Mutational analysis of an antibody Fv against a Robiginitalea sorting domain protein

The target was the Por secretion system C-terminal sorting domain-containing protein from Robiginitalea.

Target sequence: MKHFYLLLFLLGTLSLQAQQLPERPGSPDLEVRIHPNPAPGPHVEIVTQNRAPKEIAVYDIFGKAVLHRRILGNTLDIRDLSPGVYMVRIVQQGKSTTKKLIVR

Starting Fv, numbered sequentially along each chain: VH: QVQLVESGPEMRKPGESLKISCKTSGYNLNDRNLAWVRQLPGKGLQWMGIIAPKYGKTRYHPSVQGHVTMSTDSSLTTAYLQWSSLKASDTGIYYCARVLGKDSSPGAFDSWGQGTLVTVSS VL: DIQLTQSPDSLAVSLGERATINCKSSQSLYDKDLGKNLLAWYQHKSGQPPKLLFFWASRRASGVSDRFSGSGSGTDFTLTIDNLQAEDVALYYCQHFLDGTFNFGQGTKLEIK

Backbone model:
Amino acid sequence: MKHFYLLLFLLGTLSLQAQQLPERPGSPDLEVRIHPNPAPGPHVEIVTQNRAPKEIAVYDIFGKAVLHRRILGNTLDIRDLSPGVYMVRIVQQGKSTTKKLIVR
Amino acid sequence: QVQLVESGPEMRKPGESLKISCKTSGYNLNDRNLAWVRQLPGKGLQWMGIIAPKYGKTRYHPSVQGHVTMSTDSSLTTAYLQWSSLKASDTGIYYCARVLGKDSSPGAFDSWGQGTLVTVSS
Amino acid sequence: DIQLTQSPDSLAVSLGERATINCKSSQSLYDKDLGKNLLAWYQHKSGQPPKLLFFWASRRASGVSDRFSGSGSGTDFTLTIDNLQAEDVALYYCQHFLDGTFNFGQGTKLEIK
Repeated sequence: MKHFYLLLFLLGTLSLQAQQLPERPGSPDLEVRIHPNPAPGPHVEIVTQNRAPKEIAVYDIFGKAVLHRRILGNTLDIRDLSPGVYMVRIVQQGKSTTKKLIVR
Repeated sequence: QVQLVESGPEMRKPGESLKISCKTSGYNLNDRNLAWVRQLPGKGLQWMGIIAPKYGKTRYHPSVQGHVTMSTDSSLTTAYLQWSSLKASDTGIYYCARVLGKDSSPGAFDSWGQGTLVTVSS
Repeated sequence: DIQLTQSPDSLAVSLGERATINCKSSQSLYDKDLGKNLLAWYQHKSGQPPKLLFFWASRRASGVSDRFSGSGSGTDFTLTIDNLQAEDVALYYCQHFLDGTFNFGQGTKLEIK
């Protein structure tokens, strides 16, 4: 196959292949610890290996957003969360993970 | 094979109680949420509510809040939809459906029961 | 509250032709944290339970023919059925699962012309 036609073919197939490629093997997820969990309040610590700011979204168990914060440190104020089970999504530097939080 | 098998057709009068069931197999009921969806005569599909059996949590559509109760059995194989007092306007077909997302994640409804016809008339 | 409006309410399409069904949401269904649109499509044939066709707007469910495609983003979504077959006669519904509710559109009836 001539390299000129290969380049034109690759440009065309890259567009189509990008739509058809299998999902990449998972990149390492953002490593997060939340403590205490269960959390009695009024706050929890959300700890990552990086000190960059974190975007925090808290959802009830069915996916209703109940809290959104950008925190510069590790402390999240949870006084407005009633007792229950929540899903916490943490985004830092384009990486994300979701953790379960139990509030008492 | 994931299966949701609903209880058979029911005929009732207004004011009577009713409990219909959705027996699950091929997966653990505790692993996913389960929803109830109805189709009233001449209407489209209406989401009624969702239960998270793992966490003992429920959410109802406002149109049925206080009118129905969703629950699961202690063995976590069967889900229930229950009325304490039926209305003629409850006549319709009632489906249970499994929610796609694991560990109570929100998602689409990927597996459905065959439907239970409920007829409420004087 | 999030409302889904489908168009048209019904359509008739000749065998072998393309059917197009639209779903419009009163608010964006894009979840920026997941990078997904929280919309699903269902086929509901008479005498059968509903069948999931797509989730995340465009992700094909298992066992769904390549003739079907889902597309769109934000507030505007489309279900397309190419090379229409007699077996595609059904009601079609969009559904959102954003913000803890799971409401359906009003449905679109698809018939053979």

All structures and binding outcomes described here were predicted by computation, and none was measured.

The first design carried light L34Y+D99R. Light Leu34 had rested against target Arg89, while light Asp99 had touched target Lys64 and hydrogen-bonded to the Ala65 backbone. The pair was computed to be unfavorable, leaving the starting Fv as the parent sequence. Tyr34 made no lasting contact and Arg99 only grazed target Gly63 and Lys64, so lost leucine packing or repulsion from the lysine may have been responsible.

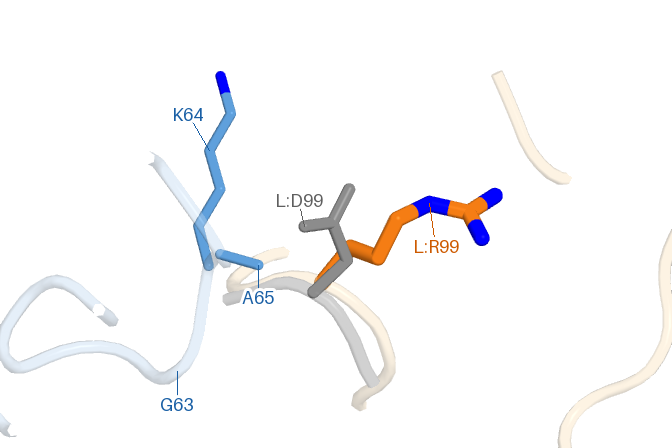
Light D99R, with the old side chain in gray, the new one in orange, and target Gly63, Lys64 and Ala65 in blue. In every panel, a dashed line is a polar contact in that particular model; the text counts only contacts that most of the models share.

Heavy K54Y replaced a CDR-H2 lysine that lay near the like charge of target Lys100. The modelled interaction got weaker, and the lysine was kept. The tyrosine found no stable partner and the Fv shifted on the target. The contacts did not explain why removing an apparent repulsion was costly.

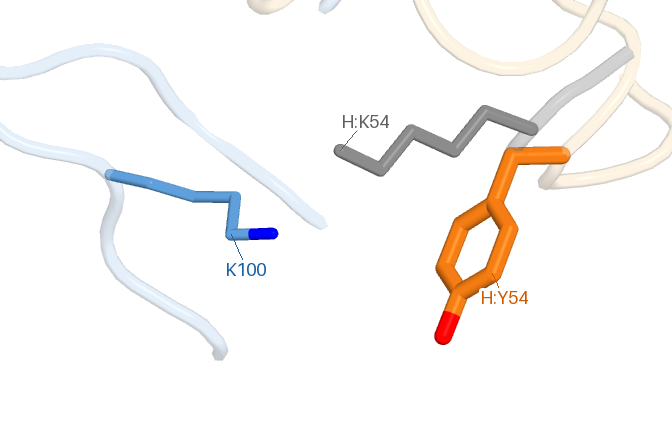
Heavy K54Y beside target Lys100.

Heavy S104P was next combined with light G35F+F102Y. In CDR-H3, Ser104 had lain against target Ile61; light Gly35 had no regular contact, and light Phe102 only brushed target Phe62. By the model, this design was more likely to bind, and it became the parent sequence. Pro104 kept the Ile61 contact, and Phe35 made none that persisted. Light Tyr102 and Gly100 gained hydrogen bonds to the target backbone at Phe62 and Gly63, respectively. These bonds and a stiffer CDR-H3 may both have helped, although no mutation was isolated.

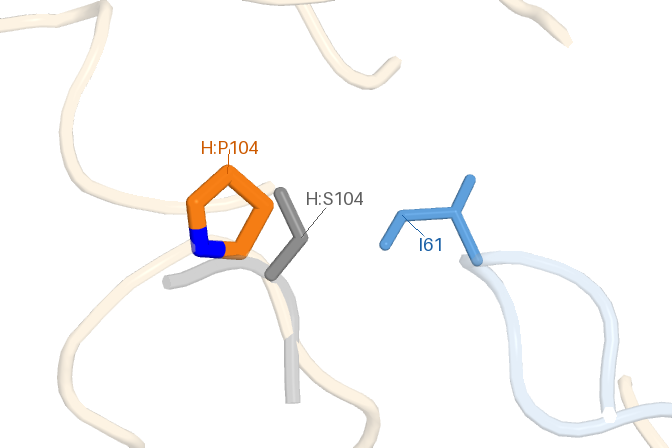
Heavy S104P beside target Ile61.

Heavy S105V with light Y102D altered a serine that skimmed target Ile61 and Met87 and the tyrosine bonded to the target Phe62 backbone. The combination was computed to be unfavorable and was dropped. Neither new residue held a contact, and the Fv moved, drawing heavy Asn33 away from target Phe62. Aspartate was probably too short to replace the tyrosine, though the valine may have contributed.

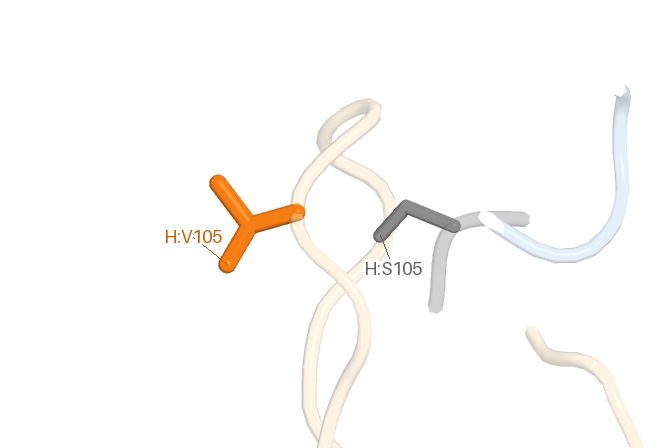
Heavy S105V, with no target residue close enough to be drawn.

Another design joined heavy S105D to light F35M+G100Q. Heavy Ser105 had bordered target Ile61 and Met87, light Phe35 had no consistent partner, and light Gly100 shared a backbone hydrogen bond with target Gly63. The model made this design far less likely to bind, and it was discarded. It could not be placed reliably on the target, so its contacts were unknown. Crowding of CDR-L3 by the glutamine was one possible cause.

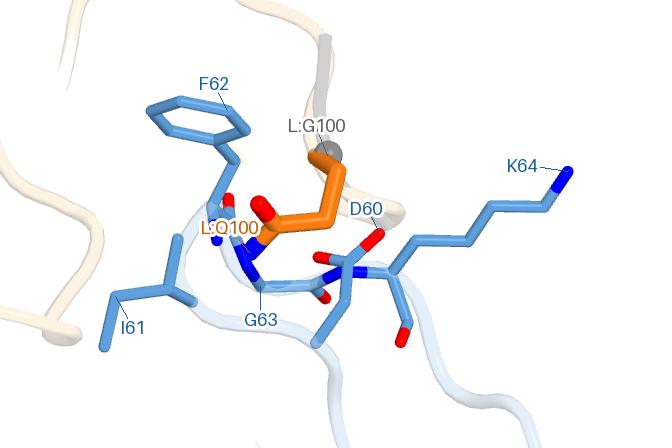
Light G100Q with the target loop from Asp60 to Lys64.

Heavy Y55W enlarged a CDR-H2 aromatic residue that lay against target Ile61 and Val85. The modelled interaction was essentially unchanged, and the tyrosine stayed. Tryptophan covered the same residues, suggesting that either ring suited this hydrophobic patch.

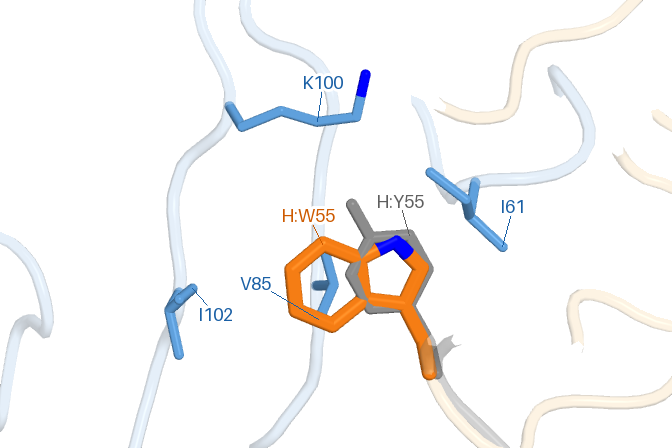
Heavy Y55W with target Ile61, Val85, Lys100 and Ile102.

Light G100R changed only the CDR-L3 glycine whose backbone bonded to target Gly63. It was computed to be highly unfavorable and was not kept. No dependable arrangement of the complex emerged. The close approach of the two backbones probably left little room for a side chain, or required a conformation that glycine adopts most easily.

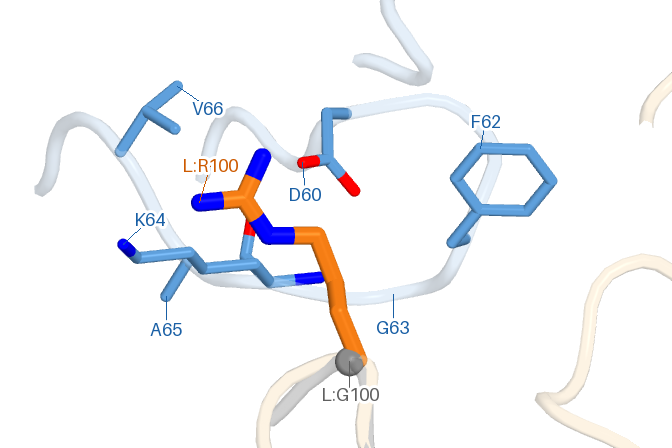
Light G100R with target Asp60, Phe62, Gly63 and Lys64.

Heavy I50V shortened a CDR-H2 side chain in contact with target Phe62. The design was less likely to bind, by the model, so isoleucine was retained. Valine still reached the ring, but the Fv changed position, perhaps to compensate for the missing carbon.

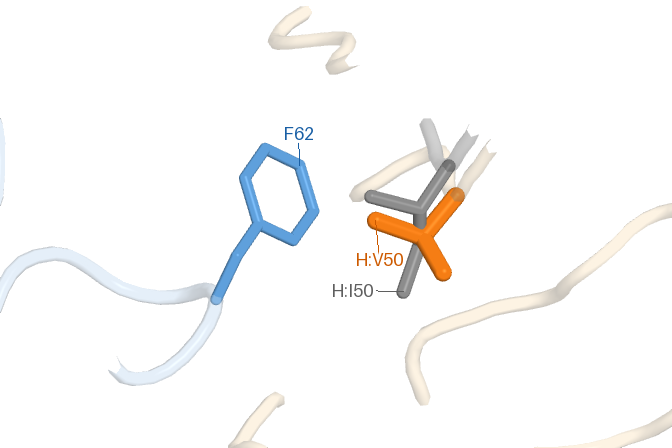
Heavy I50V beside target Phe62.

Light L98K+D99G altered neighboring CDR-L3 residues. Leu98 had no lasting contact, whereas Asp99 met target Lys64 and the Ala65 backbone. The modelled interaction got stronger, and both mutations entered the parent sequence. Lys98 did not engage the target, and Gly99 only grazed target Gly63 and Lys64, so the contacts did not explain the gain. Glycine may have relaxed the loop, but its effect was not separated from that of the lysine.

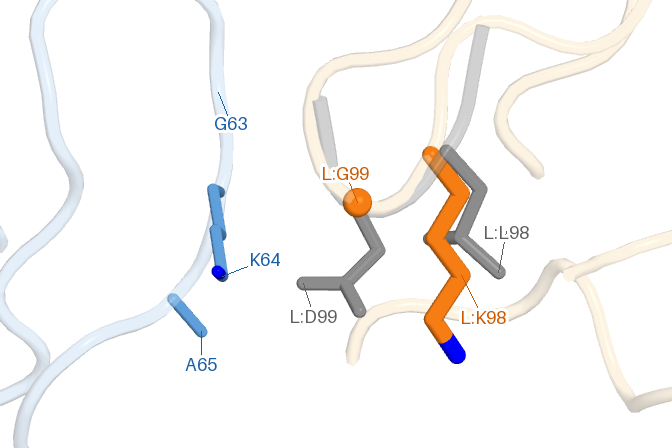
Light L98K+D99G with target Gly63, Lys64 and Ala65.

Heavy R59N was paired with light Y102M. Heavy Arg59 had formed a salt bridge with target Asp60 and leaned on target Phe62, whose backbone bonded to light Tyr102. The pair was computed to be strongly unfavorable and was set aside. Asn59 still lay against Phe62, but Met102 scarcely reached it. Losing the salt bridge and the hydrogen bond together probably loosened the hold on this target loop.

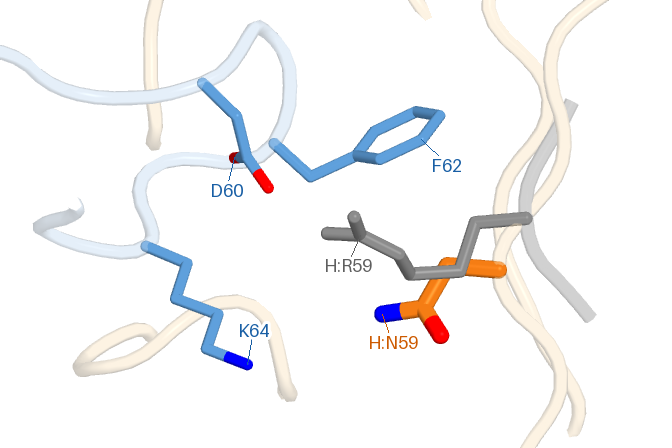
Heavy R59N with target Asp60, Phe62 and Lys64.

Light D33Y replaced a CDR-L1 aspartate that sat near the like charge of target Glu55, touched Ala57, and hydrogen-bonded to His68 and, through its backbone, to Arg89. The mutation was computed to be favorable and joined the parent sequence. Tyrosine kept the backbone bond and spread across target Glu55, Ala57 and His68. It probably relieved the repulsion while covering more of the strand surface.

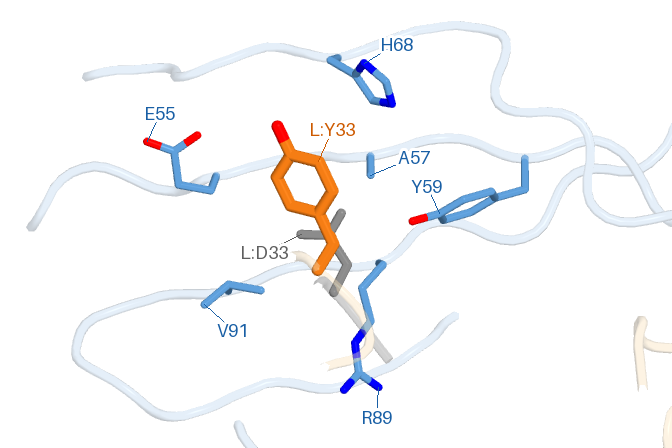
Light D33Y with target Glu55, Ala57, His68 and Arg89.

Light Y33P+R59L+Y102L changed that tyrosine, a CDR-L2 arginine with no regular contact, and the tyrosine bonded to target Phe62. The modelled interaction got much weaker, and the parent sequence stood. In a shifted complex, Pro33 touched target Ala57 and Arg89 and kept the backbone bond, while neither leucine engaged the target. The likely costs were the lost packing on target Glu55 and His68 and the missing Tyr102 hydroxyl.

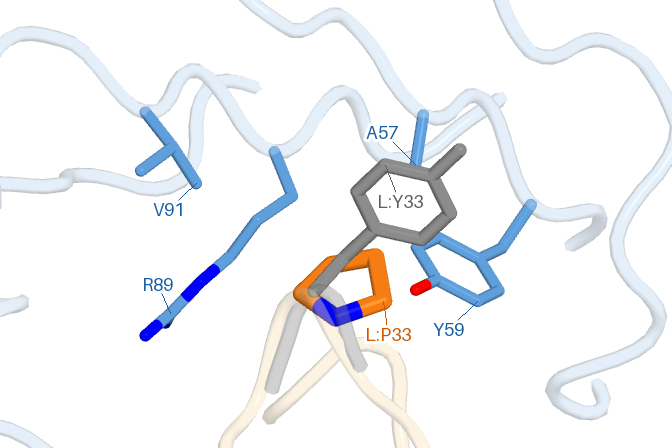
Light Y33P with target Ala57, Tyr59, Arg89 and Val91.

Light R59F changed the same noncontacting CDR-L2 arginine alone. By the model, the design was about as likely to bind as the parent sequence, and it was not adopted. Phenylalanine also made no persistent contact, as expected of a position outside the interface.

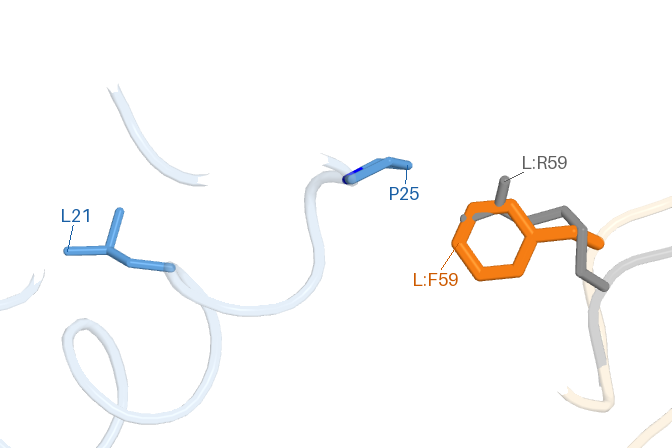
Light R59F with target Leu21 and Pro25.

Heavy I50L with light Y33Q exchanged the isoleucine against target Phe62 and the tyrosine over target Glu55, Ala57 and His68. This was computed to be unfavorable, and neither mutation was kept. Leu50 still met Phe62. Gln33 touched Ala57 and bonded to target His68 and Arg89, but no longer covered Glu55. Either the smaller surface of glutamine or the different branching of leucine could have been responsible.

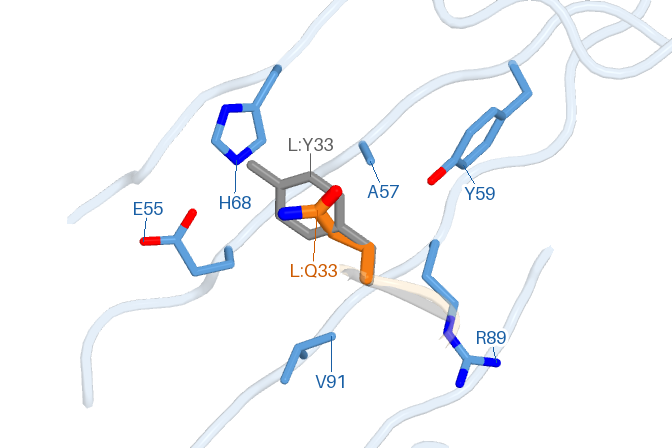
Light Y33Q with target Glu55, Ala57, His68 and Arg89.

Light G99M+G100K+Y102R replaced two glycines that skirted the target loop from Phe62 to Lys64, along with the tyrosine bonded to its backbone. The design was much less likely to bind, by the model, and was rejected. Arg102 preserved the hydrogen bond, and target Lys64 was contacted by light Lys100 and brushed by Met99. However, the Fv moved and heavy Pro106 left target Phe62. Added bulk and positive charge near Lys64 probably outweighed the retained bond.

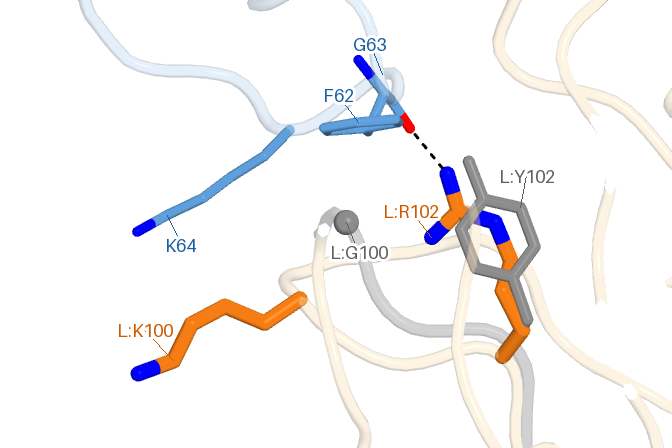
Light G100K+Y102R with target Phe62, Gly63 and Lys64.

Heavy P106S with light F35M changed a proline lying against target Phe62 and Gly63 and a phenylalanine that by now rested on target Val91. The pair was computed to be roughly neutral and was not carried forward. Ser106 held no contact, and Met35 only skimmed target Ser96. Heavy Asp103, however, gained a salt bridge to target Arg89 and a hydrogen bond to Thr98, which may have offset the lost packing.

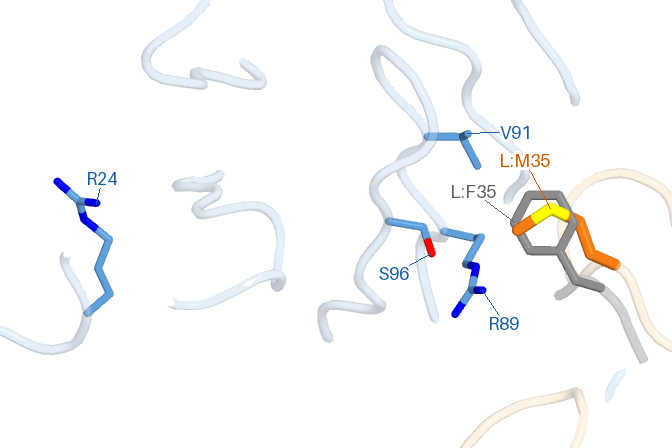
Light F35M with target Arg24, Arg89, Val91 and Ser96.

Heavy S105R accompanied light Y33S+F35V. Heavy Ser105 had grazed target Ile61, while the two light-chain rings covered target Glu55, Ala57, His68 and Val91. The modelled interaction got far weaker, leaving the parent sequence in place. Ser33 bonded to target Tyr59 and Arg89, Val35 lost contact, and Arg105 only brushed target Ile61 and Met87. Loss of aromatic coverage was a plausible cause, although the arginine could not be excluded.

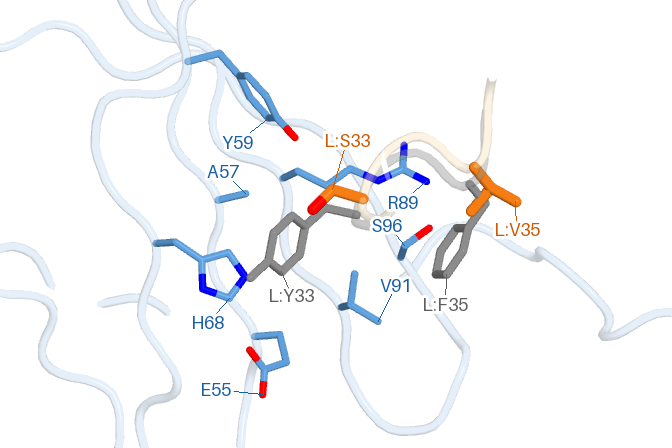
Light Y33S+F35V with target Glu55, Ala57, Tyr59, His68, Arg89 and Val91.

Heavy K57D was combined with light G99P+Y102E. Heavy Lys57 had rested on target Phe62, light Gly99 bordered target Gly63 and Lys64, and light Tyr102 bonded to the Phe62 backbone. The design was computed to be highly unfavorable and was discarded. No reliable complex was predicted, so the cause remained uncertain. New negative charges near target Asp60, or a proline constraining CDR-L3, may have disrupted the fit.

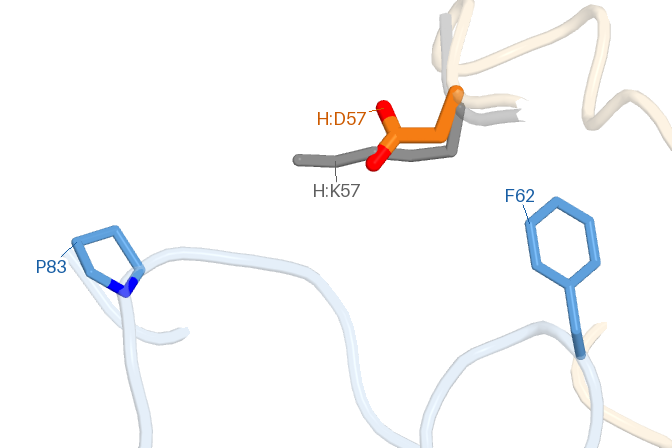
Heavy K57D with target Phe62 and Pro83.

The best design overall carried heavy S104P and light D33Y+G35F+L98K+D99G+F102Y. By the model, it was far more likely to bind than the starting Fv.

Its sequence was: VH: QVQLVESGPEMRKPGESLKISCKTSGYNLNDRNLAWVRQLPGKGLQWMGIIAPKYGKTRYHPSVQGHVTMSTDSSLTTAYLQWSSLKASDTGIYYCARVLGKDPSPGAFDSWGQGTLVTVSS VL: DIQLTQSPDSLAVSLGERATINCKSSQSLYDKYLFKNLLAWYQHKSGQPPKLLFFWASRRASGVSDRFSGSGSGTDFTLTIDNLQAEDVALYYCQHFKGGTYNFGQGTKLEIK

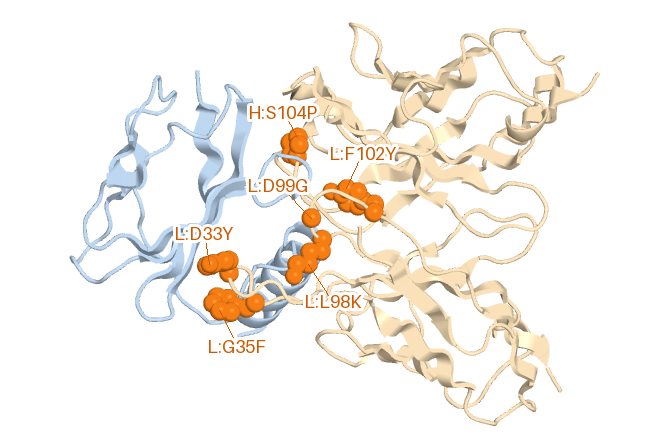
The final complex, with the target in pale blue, the binder in pale orange, and side chains that differ from the start as orange spheres.

Taken together, the predictions favored a binder that enclosed the target loop from Asp60 to Lys64. Heavy Asn33, Ile50, Ala52, Lys57, Pro104 and Pro106 surrounded its hydrophobic Ile61 and Phe62, and heavy Arg59 paired with Asp60. Isoleucine was preferred to valine at heavy position 50 and lysine to tyrosine at 54, whereas tyrosine and tryptophan served about equally at 55. In the light chain, the model favored glycine at 100, probably also at 99, and a tyrosine at 102 able to reach the target backbone. On the target strands, it favored tyrosine at light position 33 over Glu55, Ala57 and His68, with light Leu34 and Phe35 resting on target Arg89 and Val91.

The predictions argued against long side chains at light position 100, an acidic residue facing target Glu55, and removing both aromatic rings at light positions 33 and 35. Every design that replaced light Tyr102 or heavy Arg59 or Ser105 was also computed to be unfavorable, although those mutations always came with others and their individual costs remained unresolved.